# A nanobody against ribosomal protein L25

The target is 50S ribosomal protein L25 from *Buchnera aphidicola*.

Target sequence: MITINASKRNFCGTKNSRKLRLKNYFPSIIYGKKKSSILIQLKQDDILNLFNKNTLTNANFLIIIEDIQINVKLKEIQKHPFKNKFIHIDFVRI

Starting nanobody, numbered sequentially along the chain: QVQLVESGGGLAKPGGSLRLSCVATGTIRKNALLGWYRQAPGKDRELVAEIYGDRYIQYADSVKGRFTISRDDAKNAVYLQMSDLKSEDTAVYYCNIAWNDFDDDGVDFYNYWGQGTRVTVSS

The two are predicted to dock like this:
């Protein structure tokens, strides 16, 4: 089981929450299983290290958002064509 | 600054149809998470339908097969086509648009709600 720590920036209520910028993060999403989709943010270095150490084809992941744990599989990866950095990752719930 | 304007609500009879529209004052991002939520009197707001880019569409079980969400990026609009309406569909319907804004340095998160449009289904 491969574990990923993720950030979810949200704010309850009607207040305009201007988000603090998350440095060296990139966007990601968790969807599927008839539950509301979750927009999350992932650290570049964390995911780069995982991909350098693992073969991730068909891997299952445990995504941890504070106290919430979600079992997912990799659905789609978008990497920068010229830089060693991710642009976006889709995960699907299992 | 993005503002959302919902329209298309009103009174319908059971079995009837309505089409909700949500128009944004700014460009809807291709990777935006677009959704319709509803809140019935005395209940919590619940997801009705959502669409993420061109990759994912989801519906609440209670509306699957009856409602269709769509987007028109040229018009900066999100729609909810509601068919075979039931009294249980009576609620205020809210449009939601959220996205991550990504560049070389990092990510910001944005989340906007409309003011709601009322749908009433009664005999």
């Amino acid at each position: 089981m491969i574990t990923i720590n993720a950030s979810k920036r949200n704010f309850c209520g009607t207040k305009n929450s201007r988000k603090l910028r998350l440095k060296n993060y990139f966007p990601s999403i968790i969807y599927g299983k008839k539950k509301s989709s979750i927009l999350i943010q992932l650290k570049q270095d964390d995911i780069l290290n995982l991909f350098n150490k693992n073969t991730l084809t068909n891997a299952n992941f445990l995504i941890i958002i504070e106290d919430i744990q979600i079992n997912v599989k990799l659905k789609e990866i978008q990497k920068h064509p010229f830089k060693n950095k991710f642009i976006h990752i889709d995960f699907v719930r299992i | 600054q993005v503002q959302l304007v919902e329209s298309g609500g009103g009174l319908a009879k059971p079995g009837g149809s309505l089409r909700l529209s949500c128009v944004a004052t700014g460009t809807i991002r291709k990777n935006a998470l677009l959704g319709w939520y509803r809140q019935a009197p005395g209940k919590d707001r619940e997801l009705v339908a959502e669409i993420y880019g061109d990759r994912y569409i989801q519906y609440a079980d209670s509306v699957k097969g009856r409602f269709t969400i769509s987007r028109d990026d040229a018009k900066n609009a999100v729609y909810l086509q509601m068919s075979d309406l039931k009294s249980e569909d009576t609620a205020v319907y809210y449009c939601n648009i959220a996205w991550n804004d990504f560049d070389d340095d990092g990510v910001d998160f944005y989340n906007y709600w409309g003011q709601g449009t009322r749908v009433t289904v009664s005999s």

All structures and changes in binding described here come from computation, not experiment.

## CDR2 and CDR3 across the target's face

The first design combines Y56R in CDR2 with G106S in CDR3 and underperforms the starting nanobody badly in silico, with no reliable binding pose. Binder Tyr56 had rested on target Tyr31 and Gly32, beside a run of lysines that may repel arginine. Binder Gly106 only grazed target residues 21–25, though its flexibility could matter to the loop.

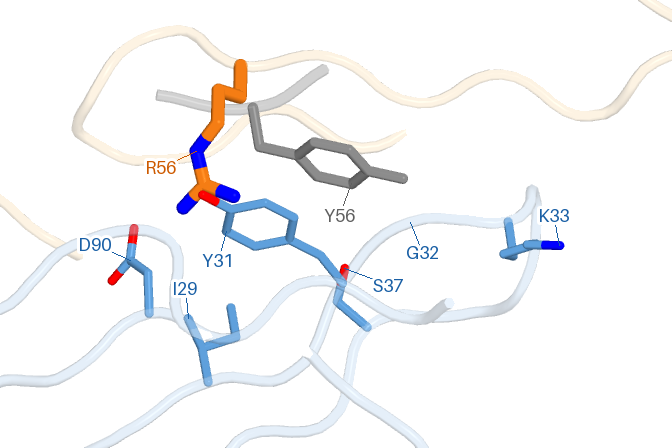
Y56R (old side chain gray, new orange) overlaid on the earlier pose, near target Tyr31, Gly32 and Lys33 (blue). Only one of the repeated predictions is pictured each time, with dashes for its possible hydrogen bonds; the text follows the consensus of the predictions, so the two can differ.

Y52T, Q58Y and F102L together also fall far short of the start, and the model cannot place the nanobody convincingly. Binder Tyr52 had covered target Ile29 and His88, Gln58 had hydrogen-bonded to the backbone of target Lys34 and Lys35, and Phe102 had leaned on target Phe26, Pro27 and Ile87. Removing both rings plausibly costs too much hydrophobic contact.

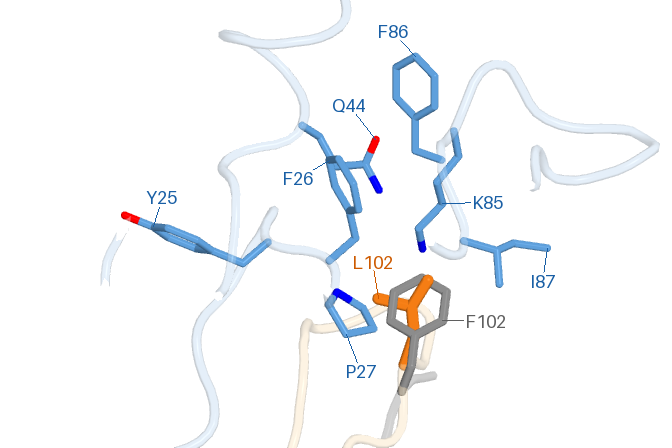
F102L beside target Phe26, Pro27 and Ile87.

With L33N in CDR1 and D103F and D108P in CDR3, the design underperforms heavily in silico and has no dependable pose. Binder Leu33 had packed against target Ser37 and Leu39, while both aspartates paired with target Arg21. Any of these losses, or proline's constraint on the backbone, could be responsible.

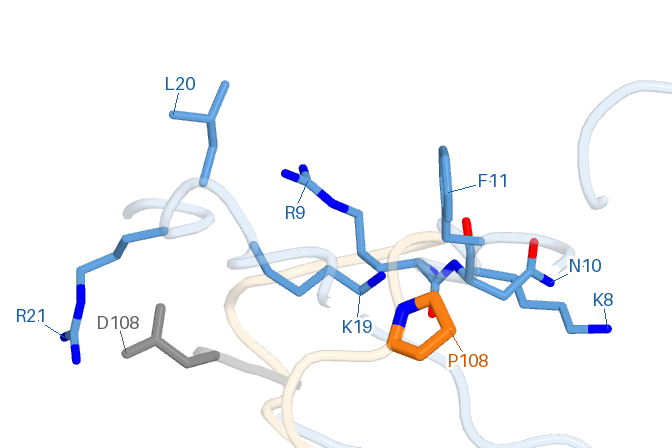
D108P superimposed on the earlier pose, near target Lys19, Leu20 and Arg21.

## The Lys34–Ser37 stretch and the Pro27 patch

Q58Y, W99M and D105Q together outperform the start by a wide margin in silico, giving the best design so far. Binder Tyr58 trades glutamine's backbone hydrogen bonds for packing along target Lys34, Lys35 and Ser36; a flat ring suits the aliphatic stems of lysines. Binder Trp99 had only brushed target Leu39, and Met99 makes no lasting contact. Gln105 gives up the salt bridge to target Arg21 and a backbone bond to Asn24. The pose shifts, moving binder Tyr52 from target His88 to Asp90. Tyr58 is a likely contributor, but all three substitutions carry forward untested alone.

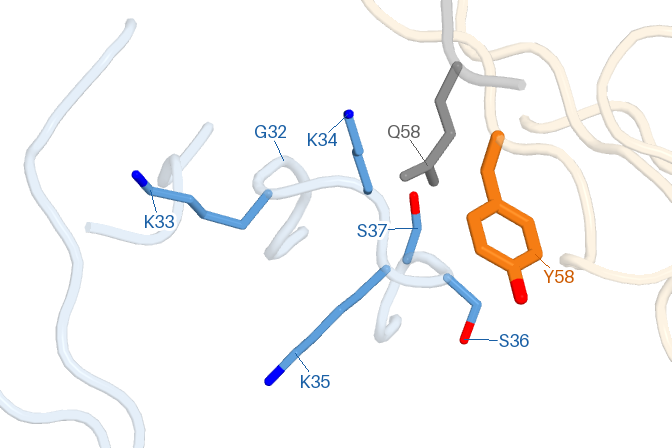
Q58Y alongside target Lys34, Lys35 and Ser36.

Adding L33E, F102Q and D104Y leaves the design far behind that new best, without a credible pose. Binder Leu33 had sat on target Ser37 and Leu39, Phe102 on target His80 and Ile87, and Asp104 had hydrogen-bonded to that histidine. Polar replacements probably suit the hydrophobic contacts poorly.

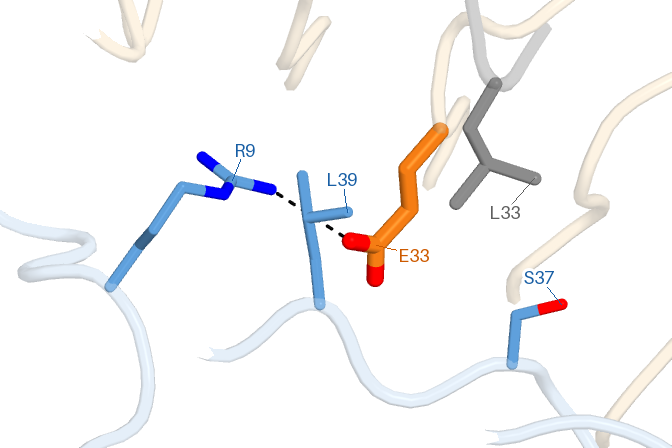
L33E near target Ser37 and Leu39.

Reverting with Y58Q while adding N111D underperforms sharply in silico. Binder Gln58 still touches target Lys34 and bonds to the backbone of Lys35, but covers less of the stretch, and Tyr52 returns to target His88. Binder Asp111 loses asparagine's contact with target Phe11. This is consistent with the ring at 58 mattering.

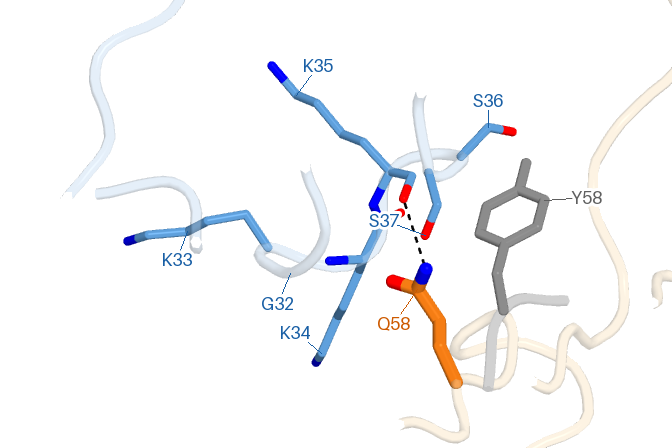
Y58Q beside target Lys34, Lys35 and Ser36.

Y56L with the same N111D also underperforms, though more moderately. Binder Leu56 keeps contact with target Tyr31 but loses tyrosine's hydrogen bonds to the backbone of Gly32, Lys34 and Lys35. Here binder Asp111 stays on target Phe11 and forms a salt bridge with Arg18, which apparently does not compensate.

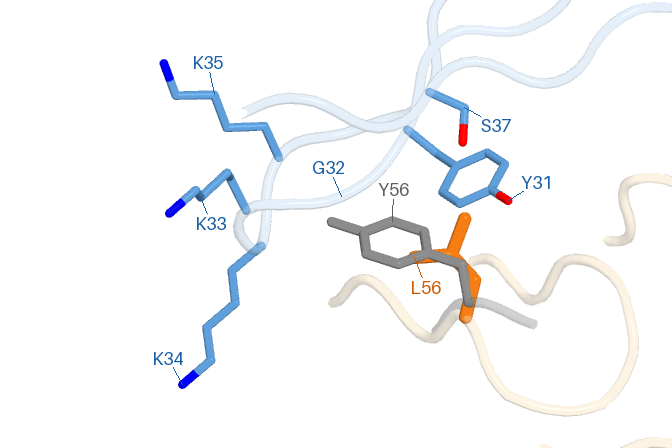
Y56L near target Tyr31, Gly32, Lys34 and Lys35.

For Y52N with V107P, predicted binding drops steeply and no trustworthy pose emerges. Binder Tyr52 had spanned target Ile29, Tyr31 and Asp90, and Val107 had touched target Pro27. Asparagine, like threonine earlier, is probably too small and polar for position 52, while proline may distort CDR3.

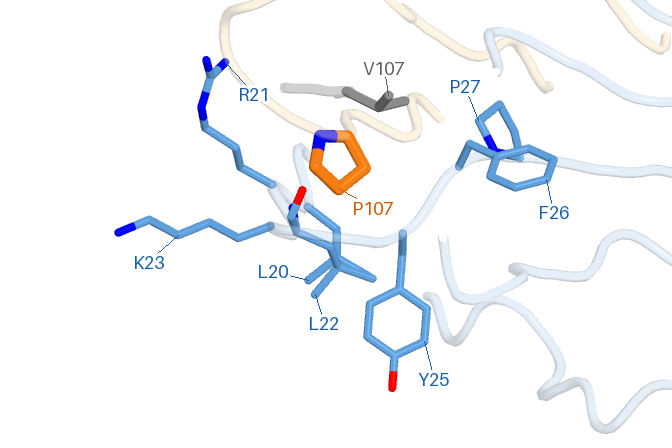
V107P placed on the earlier pose, near target Leu22, Tyr25 and Pro27.

Y58N and F109Q underperform the best design so far by a large margin in silico. Binder Asn58 reaches only target Lys34. Binder Phe109 had nestled among target Arg9, Phe11, Leu20, Leu22, Pro27 and Gln41, whereas Gln109 retains packing only with Arg9 and Phe11. Both sites seem to need a ring's broad surface.

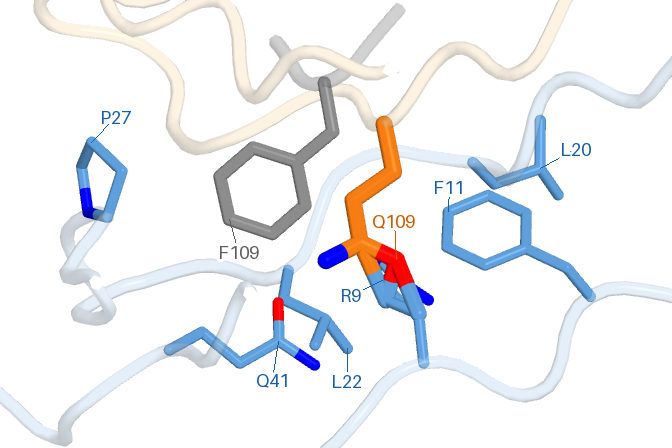
F109Q among target Arg9, Phe11, Leu20, Leu22, Pro27 and Gln41.

Pairing Y56I with the reversion Q105D brings another large predicted loss. Binder Asp105 forms salt bridges with target Arg21 and Lys23, where glutamine had hardly made contact. But Ile56 holds none of tyrosine's contacts around target Tyr31 and Gly32, and binder Leu33 and Glu50 lose their packing on target Ser37. The added charge pairs seem unable to offset this loosening.

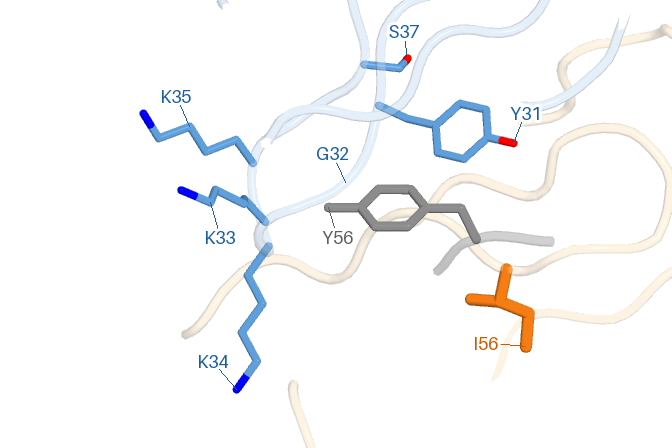
Y56I near target Tyr31, Gly32 and Ser37.

## Ser37 and the surface around Arg21

E50M in CDR2 with Y110I in CDR3 underperforms severely in silico, leaving the pose unresolved. Binder Glu50 had hydrogen-bonded to both the side chain and backbone of target Ser37, which methionine is poorly equipped to do. Binder Tyr110 had lain against target Lys19.

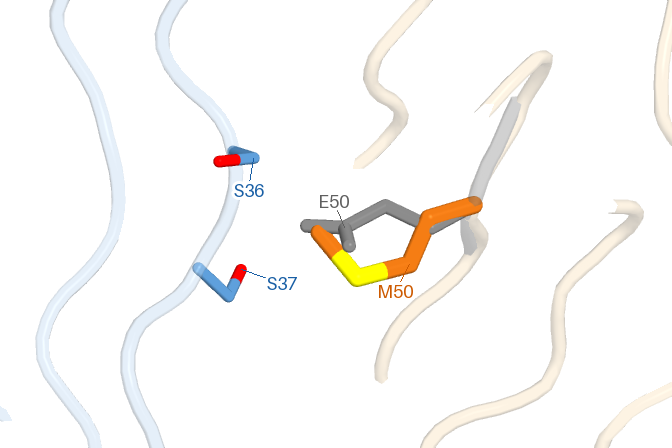
E50M overlaid on the earlier pose, beside target Ser36 and Ser37.

D103H with Y110D performs about level with the best design so far and is not kept. Binder His103 drops the salt bridge to target Arg21, and Asp108 loses its own to target Lys19 and Arg21. Binder Asp110 exchanges packing on target Lys19 for a salt bridge with Arg18. Either the changes cancel or these charge pairs are individually dispensable.

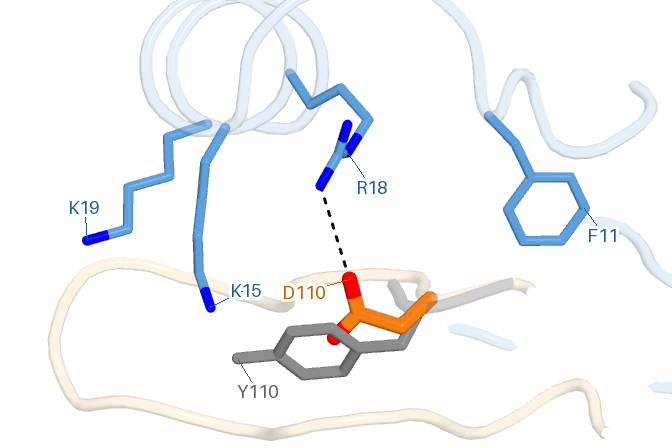
Y110D near target Arg18 and Lys19.

The design carrying E50L and F109W fares far worse in silico, with no convincing docking. Leucine cannot reproduce binder Glu50's hydrogen bonds to target Ser37, and tryptophan may be too bulky for Phe109's site between target Phe11 and Pro27. Both replacements of Glu50 come with a lost pose, though neither is tested alone.

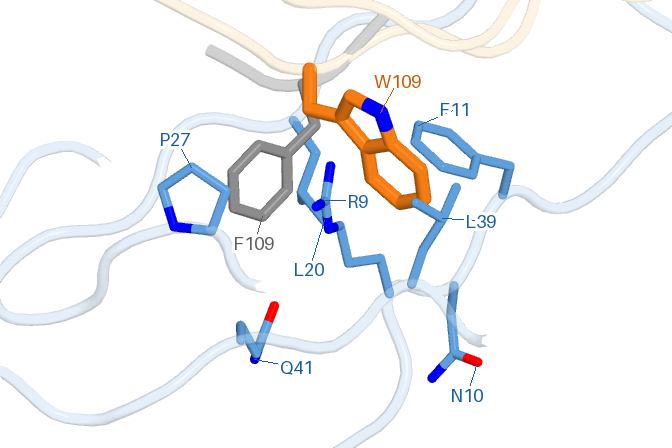
F109W superimposed on the earlier pose, among target Arg9, Phe11, Leu20 and Pro27.

D103Y and D108L outperform the best design so far in silico, and both carry forward. Binder Leu108 replaces salt bridges to target Lys19 and Arg21 with packing across Cys12, Lys19, Leu20 and Arg21. Tyr103 also gives up target Arg21 and only skims Lys19 and Lys85. Elsewhere, binder Asn31 gains a hydrogen bond to target Gln78 and contact with His88, and binder Ala98 meets target Phe11. The benefit may come partly from this resettling.

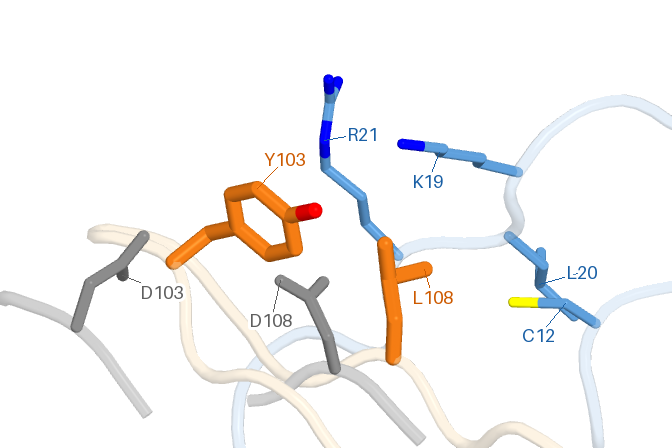
D108L and D103Y, with target Cys12, Lys19, Leu20 and Arg21.

On that background, A98I with Y103W underperforms greatly. Binder Ile98 touches target Leu39 instead of Phe11, and Trp103 settles against target Arg21 and Lys23. Meanwhile binder Asn31 loses target Gln78 and His88, and Phe102 loses target Phe26, suggesting that the extra bulk displaces the loops.

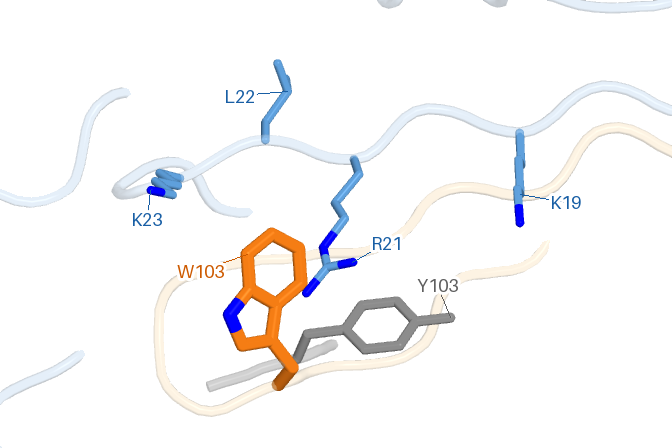
Y103W near target Arg21 and Lys23.

## Around Ile29, Tyr31 and Leu39

Y56T and Y58Q together produce a steep decline in silico, and the pose becomes uncertain. The two binder tyrosines had covered target Tyr31, Gly32 and Lys34 through Ser36. Smaller polar side chains presumably cannot match that coverage.

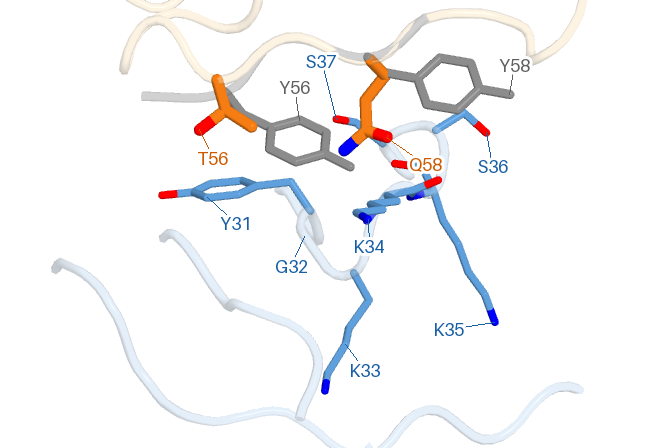
Y56T and Y58Q placed on the earlier pose, along target Tyr31 through Ser36.

L33I with A98L likewise underperforms by a wide margin, although both side chains gain contacts. Binder Ile33 adds target Ile29 to Leu39, and Leu98 adds target Leu39 to Phe11. As in the A98I design, binder Asn31 and Phe102 lose their hold on target Gln78, His88 and Phe26, hinting that position 98 has little room to grow.

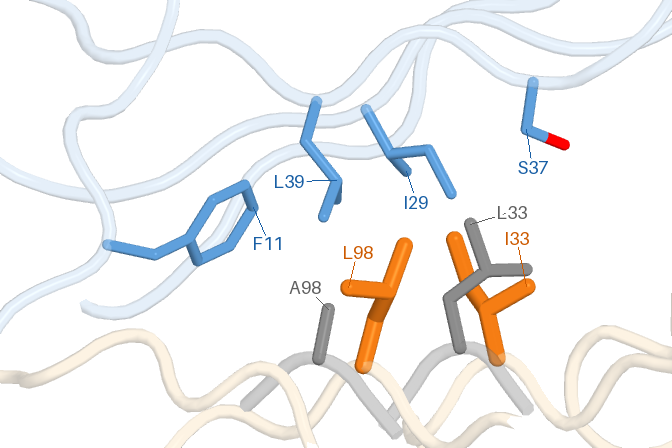
L33I and A98L near target Phe11, Ile29 and Leu39.

Y52F with the reversion L108D outperforms the best design so far in silico, and both are kept. Binder Phe52 loses the hydrogen bond to target Asp90 but stays on Ile29 and Tyr31 and picks up His88, so the ring appears to matter more than the hydroxyl. Binder Asp108 trades leucine's broad packing for a salt bridge and a backbone hydrogen bond with target Arg21. Leucine at 108 is therefore not needed for a good prediction, though these two substitutions' contributions cannot be separated.

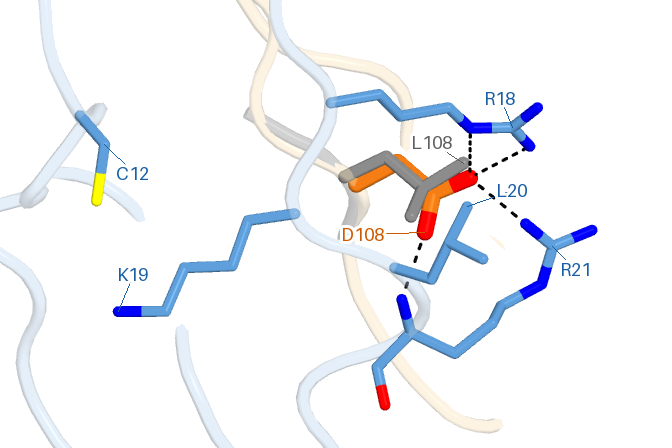
L108D near target Lys19, Leu20 and Arg21.

## The whole interface

This design is the overall best. It carries Y52F, Q58Y, W99M, D103Y and D105Q, has a confidently modelled interface, and far outperforms the starting nanobody in silico.

Final sequence: QVQLVESGGGLAKPGGSLRLSCVATGTIRKNALLGWYRQAPGKDRELVAEIFGDRYIYYADSVKGRFTISRDDAKNAVYLQMSDLKSEDTAVYYCNIAMNDFYDQGVDFYNYWGQGTRVTVSS

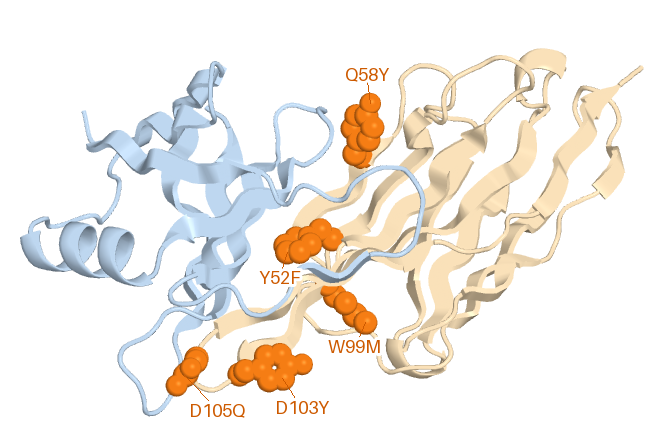
The final complex, with the target pale blue, the binder pale orange and side chains that differ from the start as orange spheres.

The predictions, all drawn from combined substitutions, favor aromatic coverage by both CDR2 and CDR3. In CDR2, that means phenylalanine or tyrosine at 52 over target Ile29 and Tyr31, tyrosine at 56 against target Tyr31 and Gly32, and tyrosine at 58 along target Lys34–Ser36. In CDR3, it means Phe102 on target Phe26, Pro27 and Ile87, and Phe109 between target Phe11, Leu22 and Pro27.

The favored design also keeps binder Glu50 bonded to target Ser37, Leu33 on target Leu39, Asn31 at target Gln78, and Arg55 paired with target Glu76 and Asp90. Around target Arg21 the preferences are looser: binder position 108 accepts aspartate or leucine, and 103 and 105 need not be acidic.

The predictions argue against removing the rings at binder positions 52, 56, 58, 102 and 109, tryptophan at 109, hydrophobic replacements for Glu50, polar ones for Leu33, larger side chains at 98, and proline at 107 or 108.